Designing a minibinder against bis(5'-adenosyl)-triphosphatase

The binder covered a surface of vertebrate bis(5'-adenosyl)-triphosphatase formed by its N-terminal strands and loops, a neighbouring strand region and a stretch near its C-terminus. Structures and binding effects alike were computational calls from a model of the interface, not measurements.

Target sequence: MSLRFGQHLIKPSVIFFRSELSFALVNRKPVVPGHVLVCPLRPANRFRELRPEEVSDLFTTVQKVASVVESHFGGTSLTISIQDGPEAGQTVKHVHVHILPRRAGDFKRNDQIYEELQDHDKEGQDTPDKWRSEEDMEKEAAALRECF

Starting binder, 67 residues: SRLRELAREWAEEYPEDVIDLLADMGAADSEEEAAELARNDPEGFVDLLASYAERQGGASAVFWNPN

Computed backbone of the complex, before any changes:
Amino acid sequence: MSLRFGQHLIKPSVIFFRSELSFALVNRKPVVPGHVLVCPLRPANRFRELRPEEVSDLFTTVQKVASVVESHFGGTSLTISIQDGPEAGQTVKHVHVHILPRRAGDFKRNDQIYEELQDHDKEGQDTPDKWRSEEDMEKEAAALRECF
Amino acid sequence: SRLRELAREWAEEYPEDVIDLLADMGAADSEEEAAELARNDPEGFVDLLASYAERQGGASAVFWNPN
């Protein structure tokens, strides 16, 4: 069984958690170790389009997934963000919550992560040599499944 | 080609998901048309997915990880 992330076809092997209305997948080019995505199953484009039950399920799932990835990747803080709309840097038309485990000294400035997310989504999307292999993604997803 | 190989993999393993995508994005006129193509002309079904991906900018526009 596969899912879609916007217009992308997603193999089940890279999905590591699914709730009633949401799912979590590993990233092909994580900004930091443990950078994962949580999405509602319904491919709503904008956050305001979510129904109350979808918002509740999404953020309950985000909370659970964030705890797991923070622990698994040795983080001590979390950046959790949504880029909602094109001016915010949304490039995939499907609500997705970024979860990024953080550690002291990972960047020179604590807010540099937002610049890294913006730069990551620009021209870097078309350079497959910067993406980790499908095998590496599948191994990470499998390891994370064991943490639930 | 690499794109066609990837399209074949998806078309063979997840045909229902490919059918839904092609109809939803307008690459096929309907789910029924895409499903008929998948059953009766599997190579044409693969070609349709591959050409759609090419028009969208290549494999990475359609497949989350084309590696």
């Amino acid at each position: 069984m596969s899912l879609r992330f916007g217009q992308h076809l997603i193999k089940p092997s890279v999905i590591f958690f699914r709730s009633e209305l949401s799912f979590a997948l590993v990233n092909r080019k994580p900004v930091v170790p443990g950078h994962v995505l949580v999405c509602p199953l319904r491919p709503a484009n904008r956050f305001r389009e979510l129904r109350p039950e979808e918002v509740s399920d999404l953020f309950t799932t985000v909370q659970k997934v964030a705890s797991v990835v923070e622990s698994h990747f040795g983080g001590t803080s979390l950046t959790i963000s949504i880029q909602d709309g094109p001016e915010a840097g949304q490039t995939v038309k499907h609500v997705h919550v970024h979860i990024l485990p953080r550690r002291a000294g990972d960047f020179k400035r604590n807010d540099q992560i937002y610049e890294e997310l913006q730069d990551h989504d620009k021209e870097g999307q078309d350079t497959p040599d910067k993406w980790r292999s499908e095998e590496d993604m599948e191994k990470e997803a499998a390891a994370l499944r064991e943490c639930f | 080609s690499r794109l066609r190989e990837l399209a074949r993999e998806w078309a063979e393993e997840y045909p229902e998901d490919v059918i839904d995508l092609l109809a939803d994005m307008g690459a096929a006129d309907s789910e029924e048309e895409a499903a008929e193509l998948a059953r009766n002309d599997p190579e044409g079904f693969v070609d349709l997915l591959a050409s759609y991906a090419e028009r969208q900018g290549g494999a990475s526009a359609v497949f989350w990880n084309p590696n």

The binder's first two helices lay against the target from Ser2 to Pro12. Its C-terminal loop ran alongside target Leu9 and reached Trp131 and Met137. The starting design served as the first running best.

1. The first mutant tried glutamine in place of Val62 and lysine in place of Asn67; predicted binding dropped. Val62 had packed against target Leu9 and paired with its backbone, while Asn67 only grazed the target. The mutant could not be placed reliably, and neither mutation could be blamed alone.

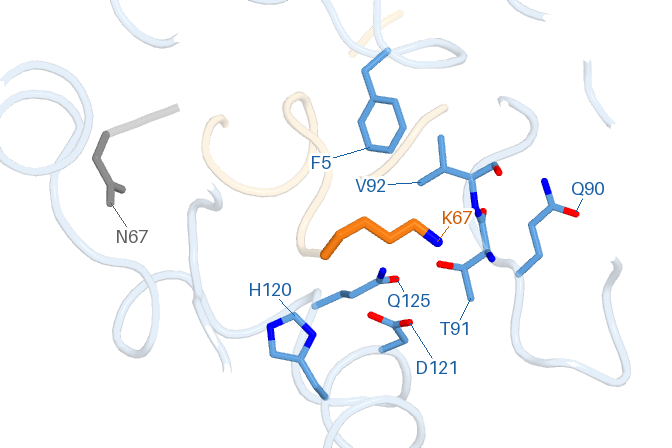
Lysine (orange) in place of Asn67 (gray), overlaid on the earlier pose, with target residues in blue, including Gln90, His120 and Asp121. Only one of the repeated predictions is pictured each time, with dashes for its possible hydrogen bonds; only those that persist from model to model count as bonds in the text.

2. Predicted affinity with phenylalanine in place of Trp10 improved. The smaller ring in the first helix kept the packing against target Leu9, Ile10 and Lys11, though here it no longer reached Ser2. It may have fitted more comfortably, but no new contact explained the gain. The mutation was carried forward.

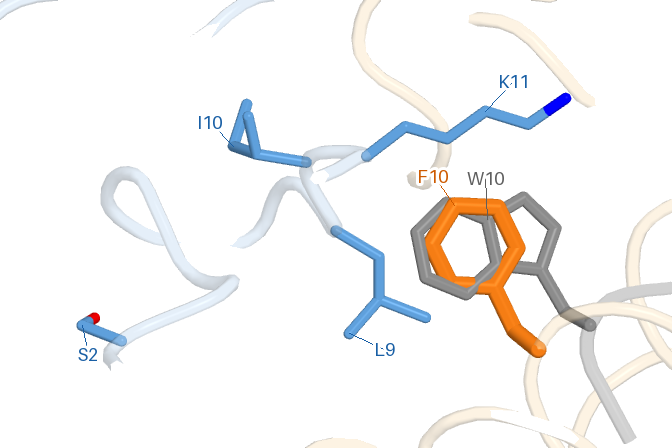
Phenylalanine in place of Trp10, with target Ser2, Leu9, Ile10 and Lys11.

3. Introduced into the running best, aspartate in place of Tyr14 produced a loss in modelled binding. This loop position traded packing on target Pro12 for contact with Met1 and a hydrogen bond to the Ser2 backbone. Aromatic rings sit well against proline, and that contact was probably worth more.

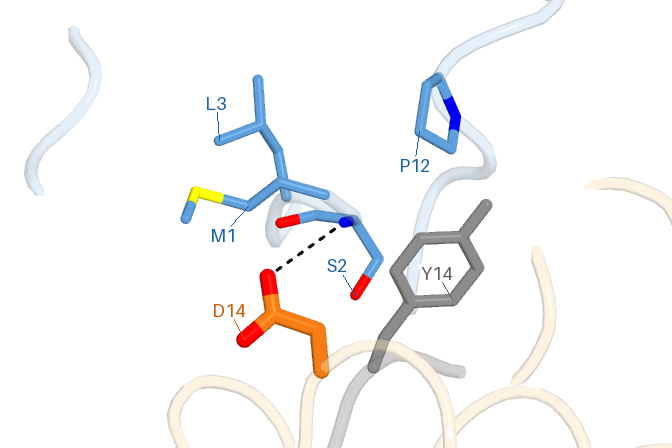
Aspartate in place of Tyr14, with target Met1, Ser2, Leu3 and Pro12.

4. As I read the prediction, lysine in place of Asn65 was a large loss for binding. The loop asparagine had hydrogen-bonded to the backbone of target Arg132 and rested on Met137. No dependable pose emerged, perhaps because a long, charged chain could not stand in for a short amide.

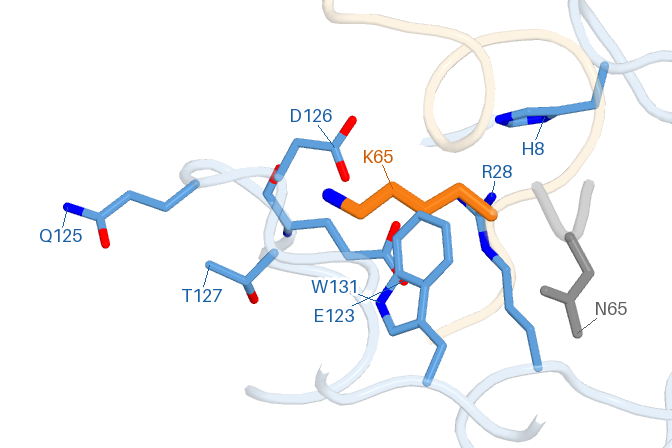
Lysine in place of Asn65, overlaid on the earlier pose, with target His8, Arg28, Asp126 and Trp131.

5. Putting aspartate in place of Trp64 hurt predicted binding. The tryptophan had nestled among target Phe5, His8, Ile10, Leu25, Arg28 and Leu37, with hydrogen bonds to Leu9, Val26 and Arg28. Aspartate made only a backbone hydrogen bond to target His8, and the binder shifted. A small charged group presumably could not fill this largely hydrophobic pocket.

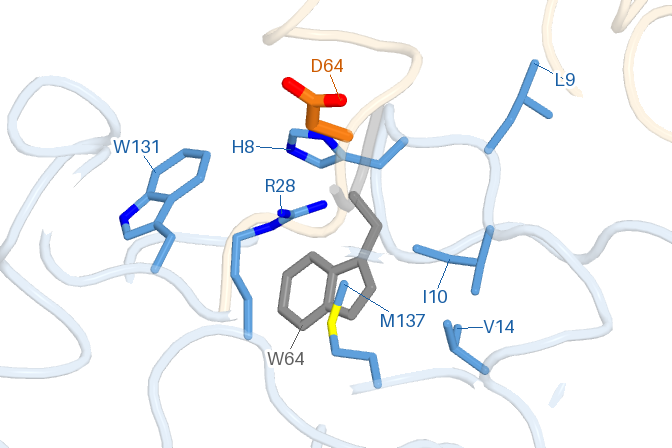
Aspartate in place of Trp64, with target His8, Leu9, Ile10 and Arg28.

6. Arginine in place of Asn65 yielded a binder expected to grip the target far less firmly than the running best. As with lysine, the model found no convincing arrangement. The site by target Arg132 and Met137 seemed ill suited to long, positive side chains.

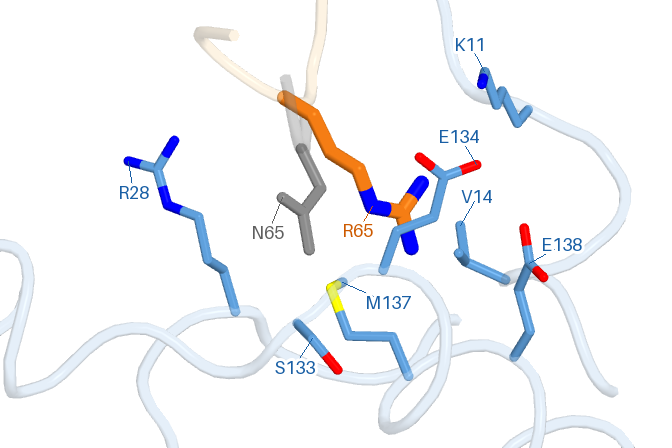
Arginine in place of Asn65, with target Lys11, Val14, Glu134 and Met137.

7. This mutant tried histidine in place of Asn65; binding fell, according to the model. The ring packed against target Lys11, Val14, Glu134 and Met137 but lacked the hydrogen bond to the Arg132 backbone. Broader packing apparently did not replace a well-aimed polar contact.

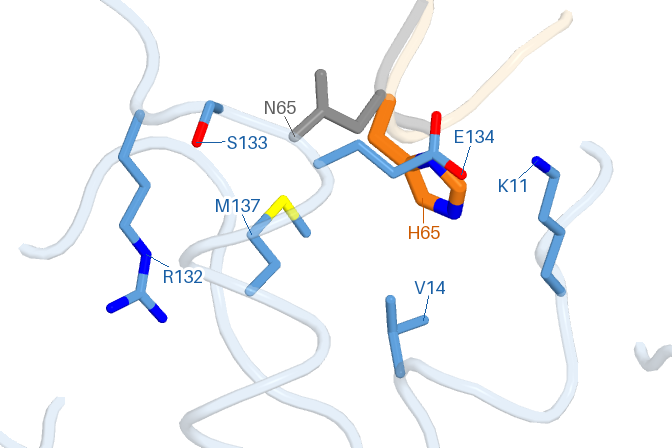
Histidine in place of Asn65, with target Lys11, Val14, Arg132, Glu134 and Met137.

8. Computed affinity with histidine in place of Trp64 was compromised. The pocket contacts gave way to a backbone hydrogen bond to target His8, the binder moved, and its Asn65 let go of target Arg132 and Met137. Histidine was probably too small and polar to imitate the indole.

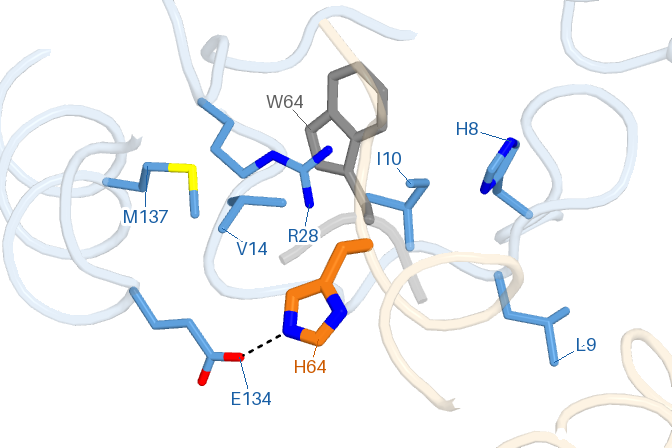
Histidine in place of Trp64, with target His8, Leu9, Ile10 and Arg28.

9. Introduced together, methionine in place of Phe10 and tyrosine in place of Phe63 produced a large loss in predicted binding. Both phenylalanines had leaned on target Leu9, one from the first helix and one from the loop. That hydrophobic cluster may have been disturbed, but the pose was uncertain and the two effects could not be separated.

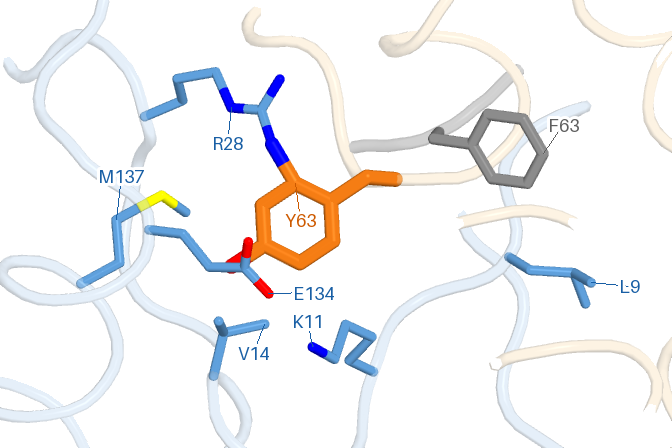
Tyrosine in place of Phe63, with target Leu9, Lys11 and Glu134.

10. To my eye, threonine in place of Asp17 was a gain for modelled binding. In the running best, this second-helix aspartate had only brushed the target. Threonine hydrogen-bonded to the backbone of target Ser2 and packed on Leu3, suggesting that a hydroxyl paired with a methyl suited the spot. It was kept.

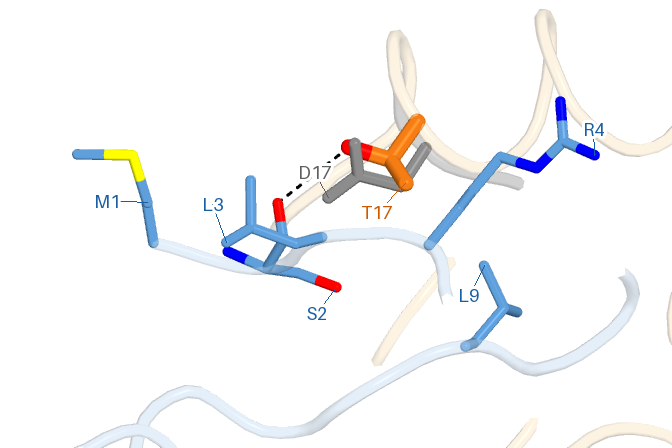
Threonine in place of Asp17, with target Ser2, Leu3 and Arg4.

11. The change to leucine in place of Phe10 and threonine in place of Val62 badly hurt predicted binding. Both original residues had touched target Leu9, and the mutant had no trustworthy pose. Losing a ring, adding a hydroxyl beside a hydrophobic contact, or both could have been responsible.

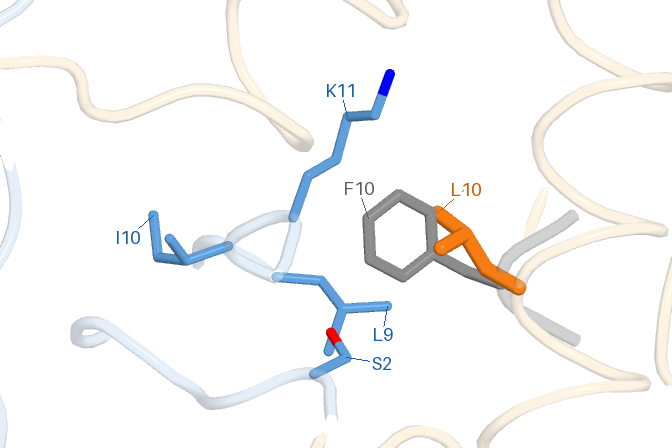
Leucine in place of Phe10, with target Ser2, Leu9, Ile10 and Lys11.

12. Tyrosine in place of Glu9 and isoleucine in place of Val62 yielded a binder predicted to grip more firmly than the running best. Tyrosine exchanged a salt bridge with target Lys11 for packing against it. Isoleucine preserved the backbone pairing and packing with target Leu9. Added nonpolar surface at either position might have helped, and both mutations were carried forward.

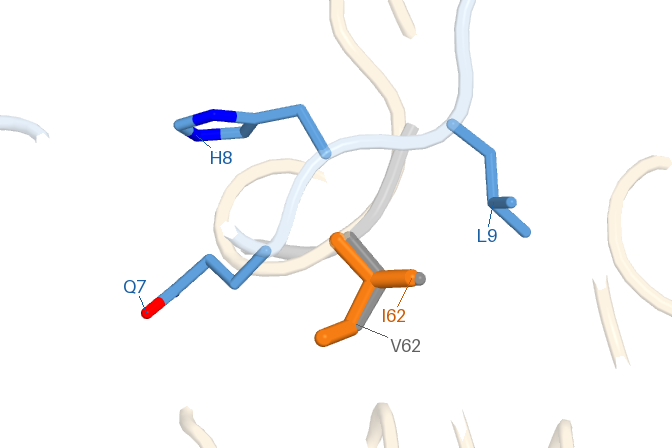
Isoleucine in place of Val62, with target Gln7, His8 and Leu9.

13. This mutant tried leucine in place of Ala61; computed binding dropped sharply. The residue's backbone hydrogen bond moved from target Gln7 to His8. Binder Ile62 stopped packing on target Leu9, and binder Trp64 lost target Leu37, so the extra bulk seemed to unseat the loop.

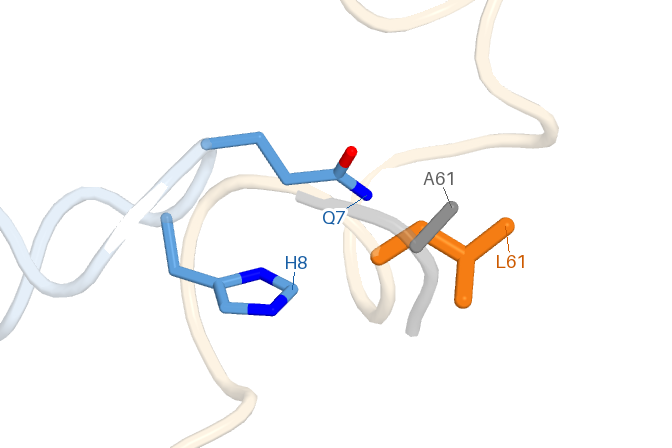
Leucine in place of Ala61, with target Gln7 and His8.

14. Expected affinity with tyrosine in place of Ser60 and serine in place of Ile62 was severely compromised. Position 60 lost target Trp131, and position 62 exchanged its hold on target Leu9 for a backbone hydrogen bond to His8. The binder shifted, and its Trp64 left target Phe5 and His8. Either mutation could have driven the rearrangement.

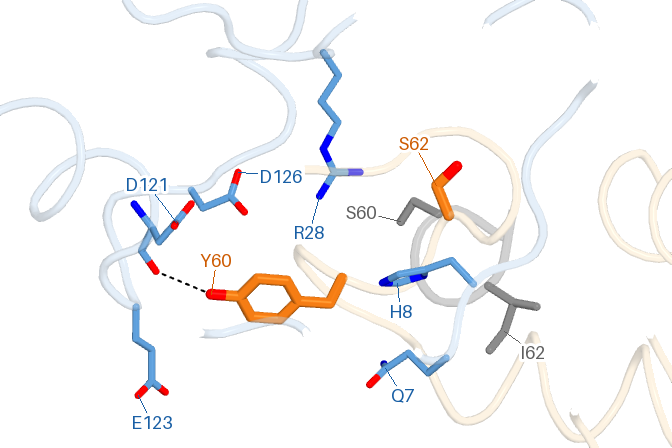
Tyrosine in place of Ser60 and serine in place of Ile62, with the old binder overlaid on the new pose and target Gln7, His8 and Arg28.

15. Introduced into the running best, valine in place of Ala61 produced a large predicted loss in binding. Its backbone hydrogen bond to target Gln7 vanished and the binder moved, costing Ile62 its packing and Trp64 its backbone pairing with target Leu9. As with leucine, the position appeared to lack room for more than a small side chain.

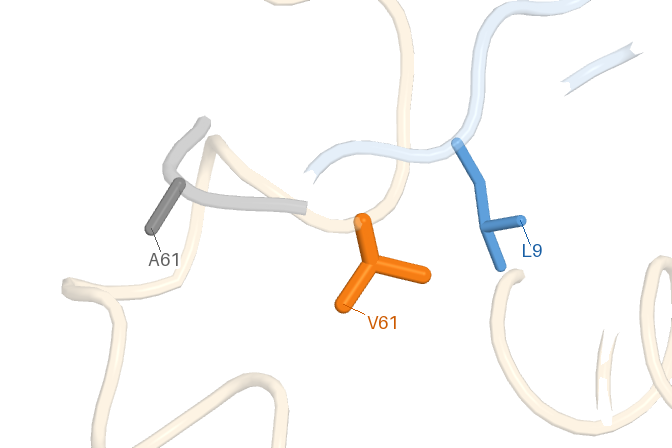
Valine in place of Ala61, with the old binder overlaid on the new pose and target Leu9.

16. As I saw it, aspartate in place of Glu13 with tyrosine in place of Met25 was essentially a non-event for predicted binding. Position 13 made no lasting target contact in either form. In the second helix, tyrosine kept the packing on target Gln7, reached Gly6 and hydrogen-bonded to the Gln7 backbone. The added contacts brought no evident net benefit, and neither mutation was kept.

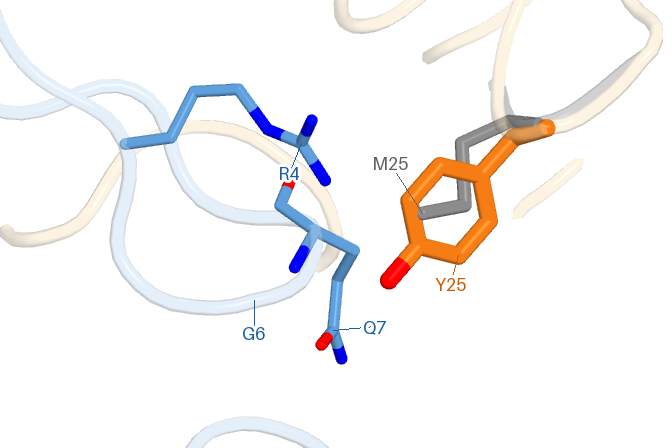
Tyrosine in place of Met25, with target Arg4, Gly6 and Gln7.

17. Putting tyrosine in place of Phe63, this time alone, greatly hurt modelled binding. The ring left target Leu9 for Lys11 and hydrogen-bonded to Glu134, while binder Ile62 also lost its packing on target Leu9. The hydroxyl may have drawn the ring out of the hydrophobic cluster toward a polar partner.

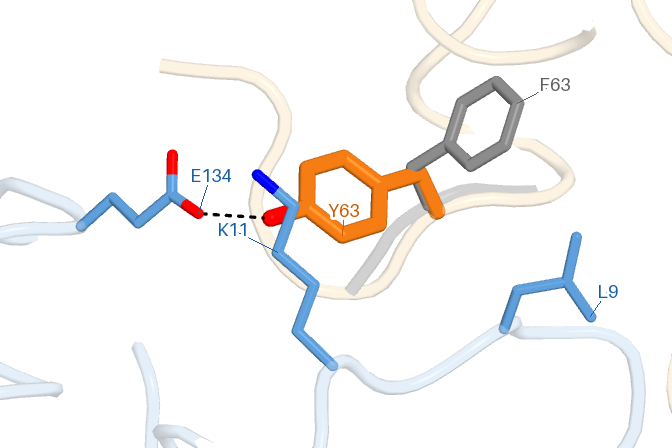
Tyrosine in place of Phe63, with target Leu9, Lys11 and Glu134.

18. Phenylalanine in place of Trp64 yielded a binder predicted to hold far less firmly than the running best. The ring lay against target Glu134, with none of tryptophan's pocket contacts or hydrogen bonds. Taken with aspartate and histidine, this suggested that the pocket needed the indole's size and perhaps its hydrogen bond to the target Val26 backbone.

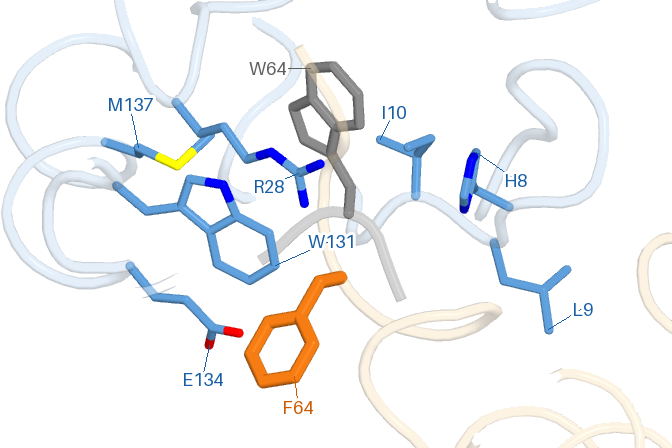
Phenylalanine in place of Trp64, with target His8, Ile10, Arg28 and Glu134.

19. This mutant tried leucine in place of Phe10 on its own; predicted binding fell steeply. In the running best, the ring had covered target Ser2, Leu9, Ile10 and Lys11. The mutant could not be positioned with confidence, hinting that a flat aromatic face mattered beyond hydrophobicity alone.

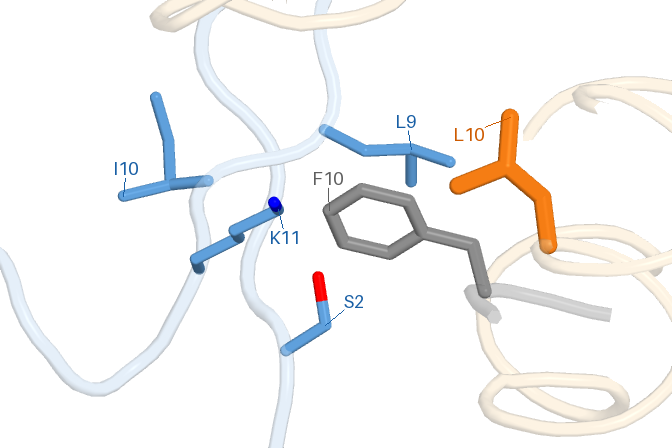
Leucine in place of Phe10, with target Ser2, Leu9, Ile10 and Lys11.

The overall best was mutant 12, predicted to bind far better than the start, with a confidently modelled interface. It carried tyrosine in place of Glu9, phenylalanine in place of Trp10, threonine in place of Asp17 and isoleucine in place of Val62.

Final binder: SRLRELARYFAEEYPETVIDLLADMGAADSEEEAAELARNDPEGFVDLLASYAERQGGASAIFWNPN

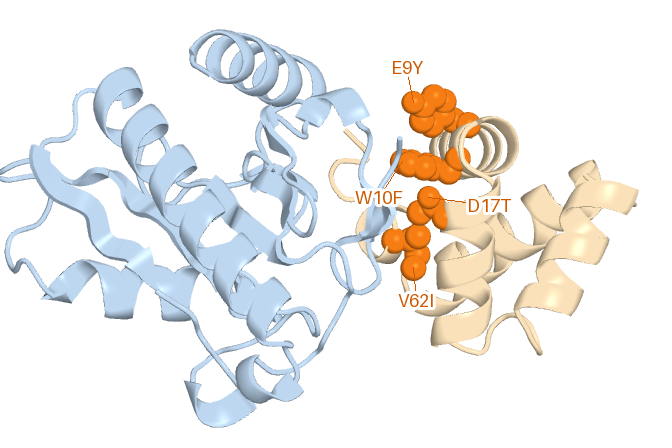
The final complex, with the target pale blue, the binder pale orange and side chains that differ from the start as orange spheres.

The predictions favored a binder that surrounded target Leu9 with nonpolar side chains: phenylalanine at 10 and 63, and isoleucine or valine at 62. They also favored tryptophan at 64 for the adjacent pocket, asparagine at 65 for the target Arg132 backbone, and a small alanine at 61. Around the edge, they preferred binder Tyr14 and Thr17, while Tyr9 was supported only together with Ile62. Binder Asp20 and Asp24 formed salt bridges with target Arg4 but were never varied.

The changes to avoid, by these predictions, were extra bulk at 61, a hydroxyl on the ring at 63, smaller residues at 64, larger or positive ones at 65, leucine at 10 and aspartate at 14. New contacts did not compensate when the binder's C-terminal loop lost its existing hold.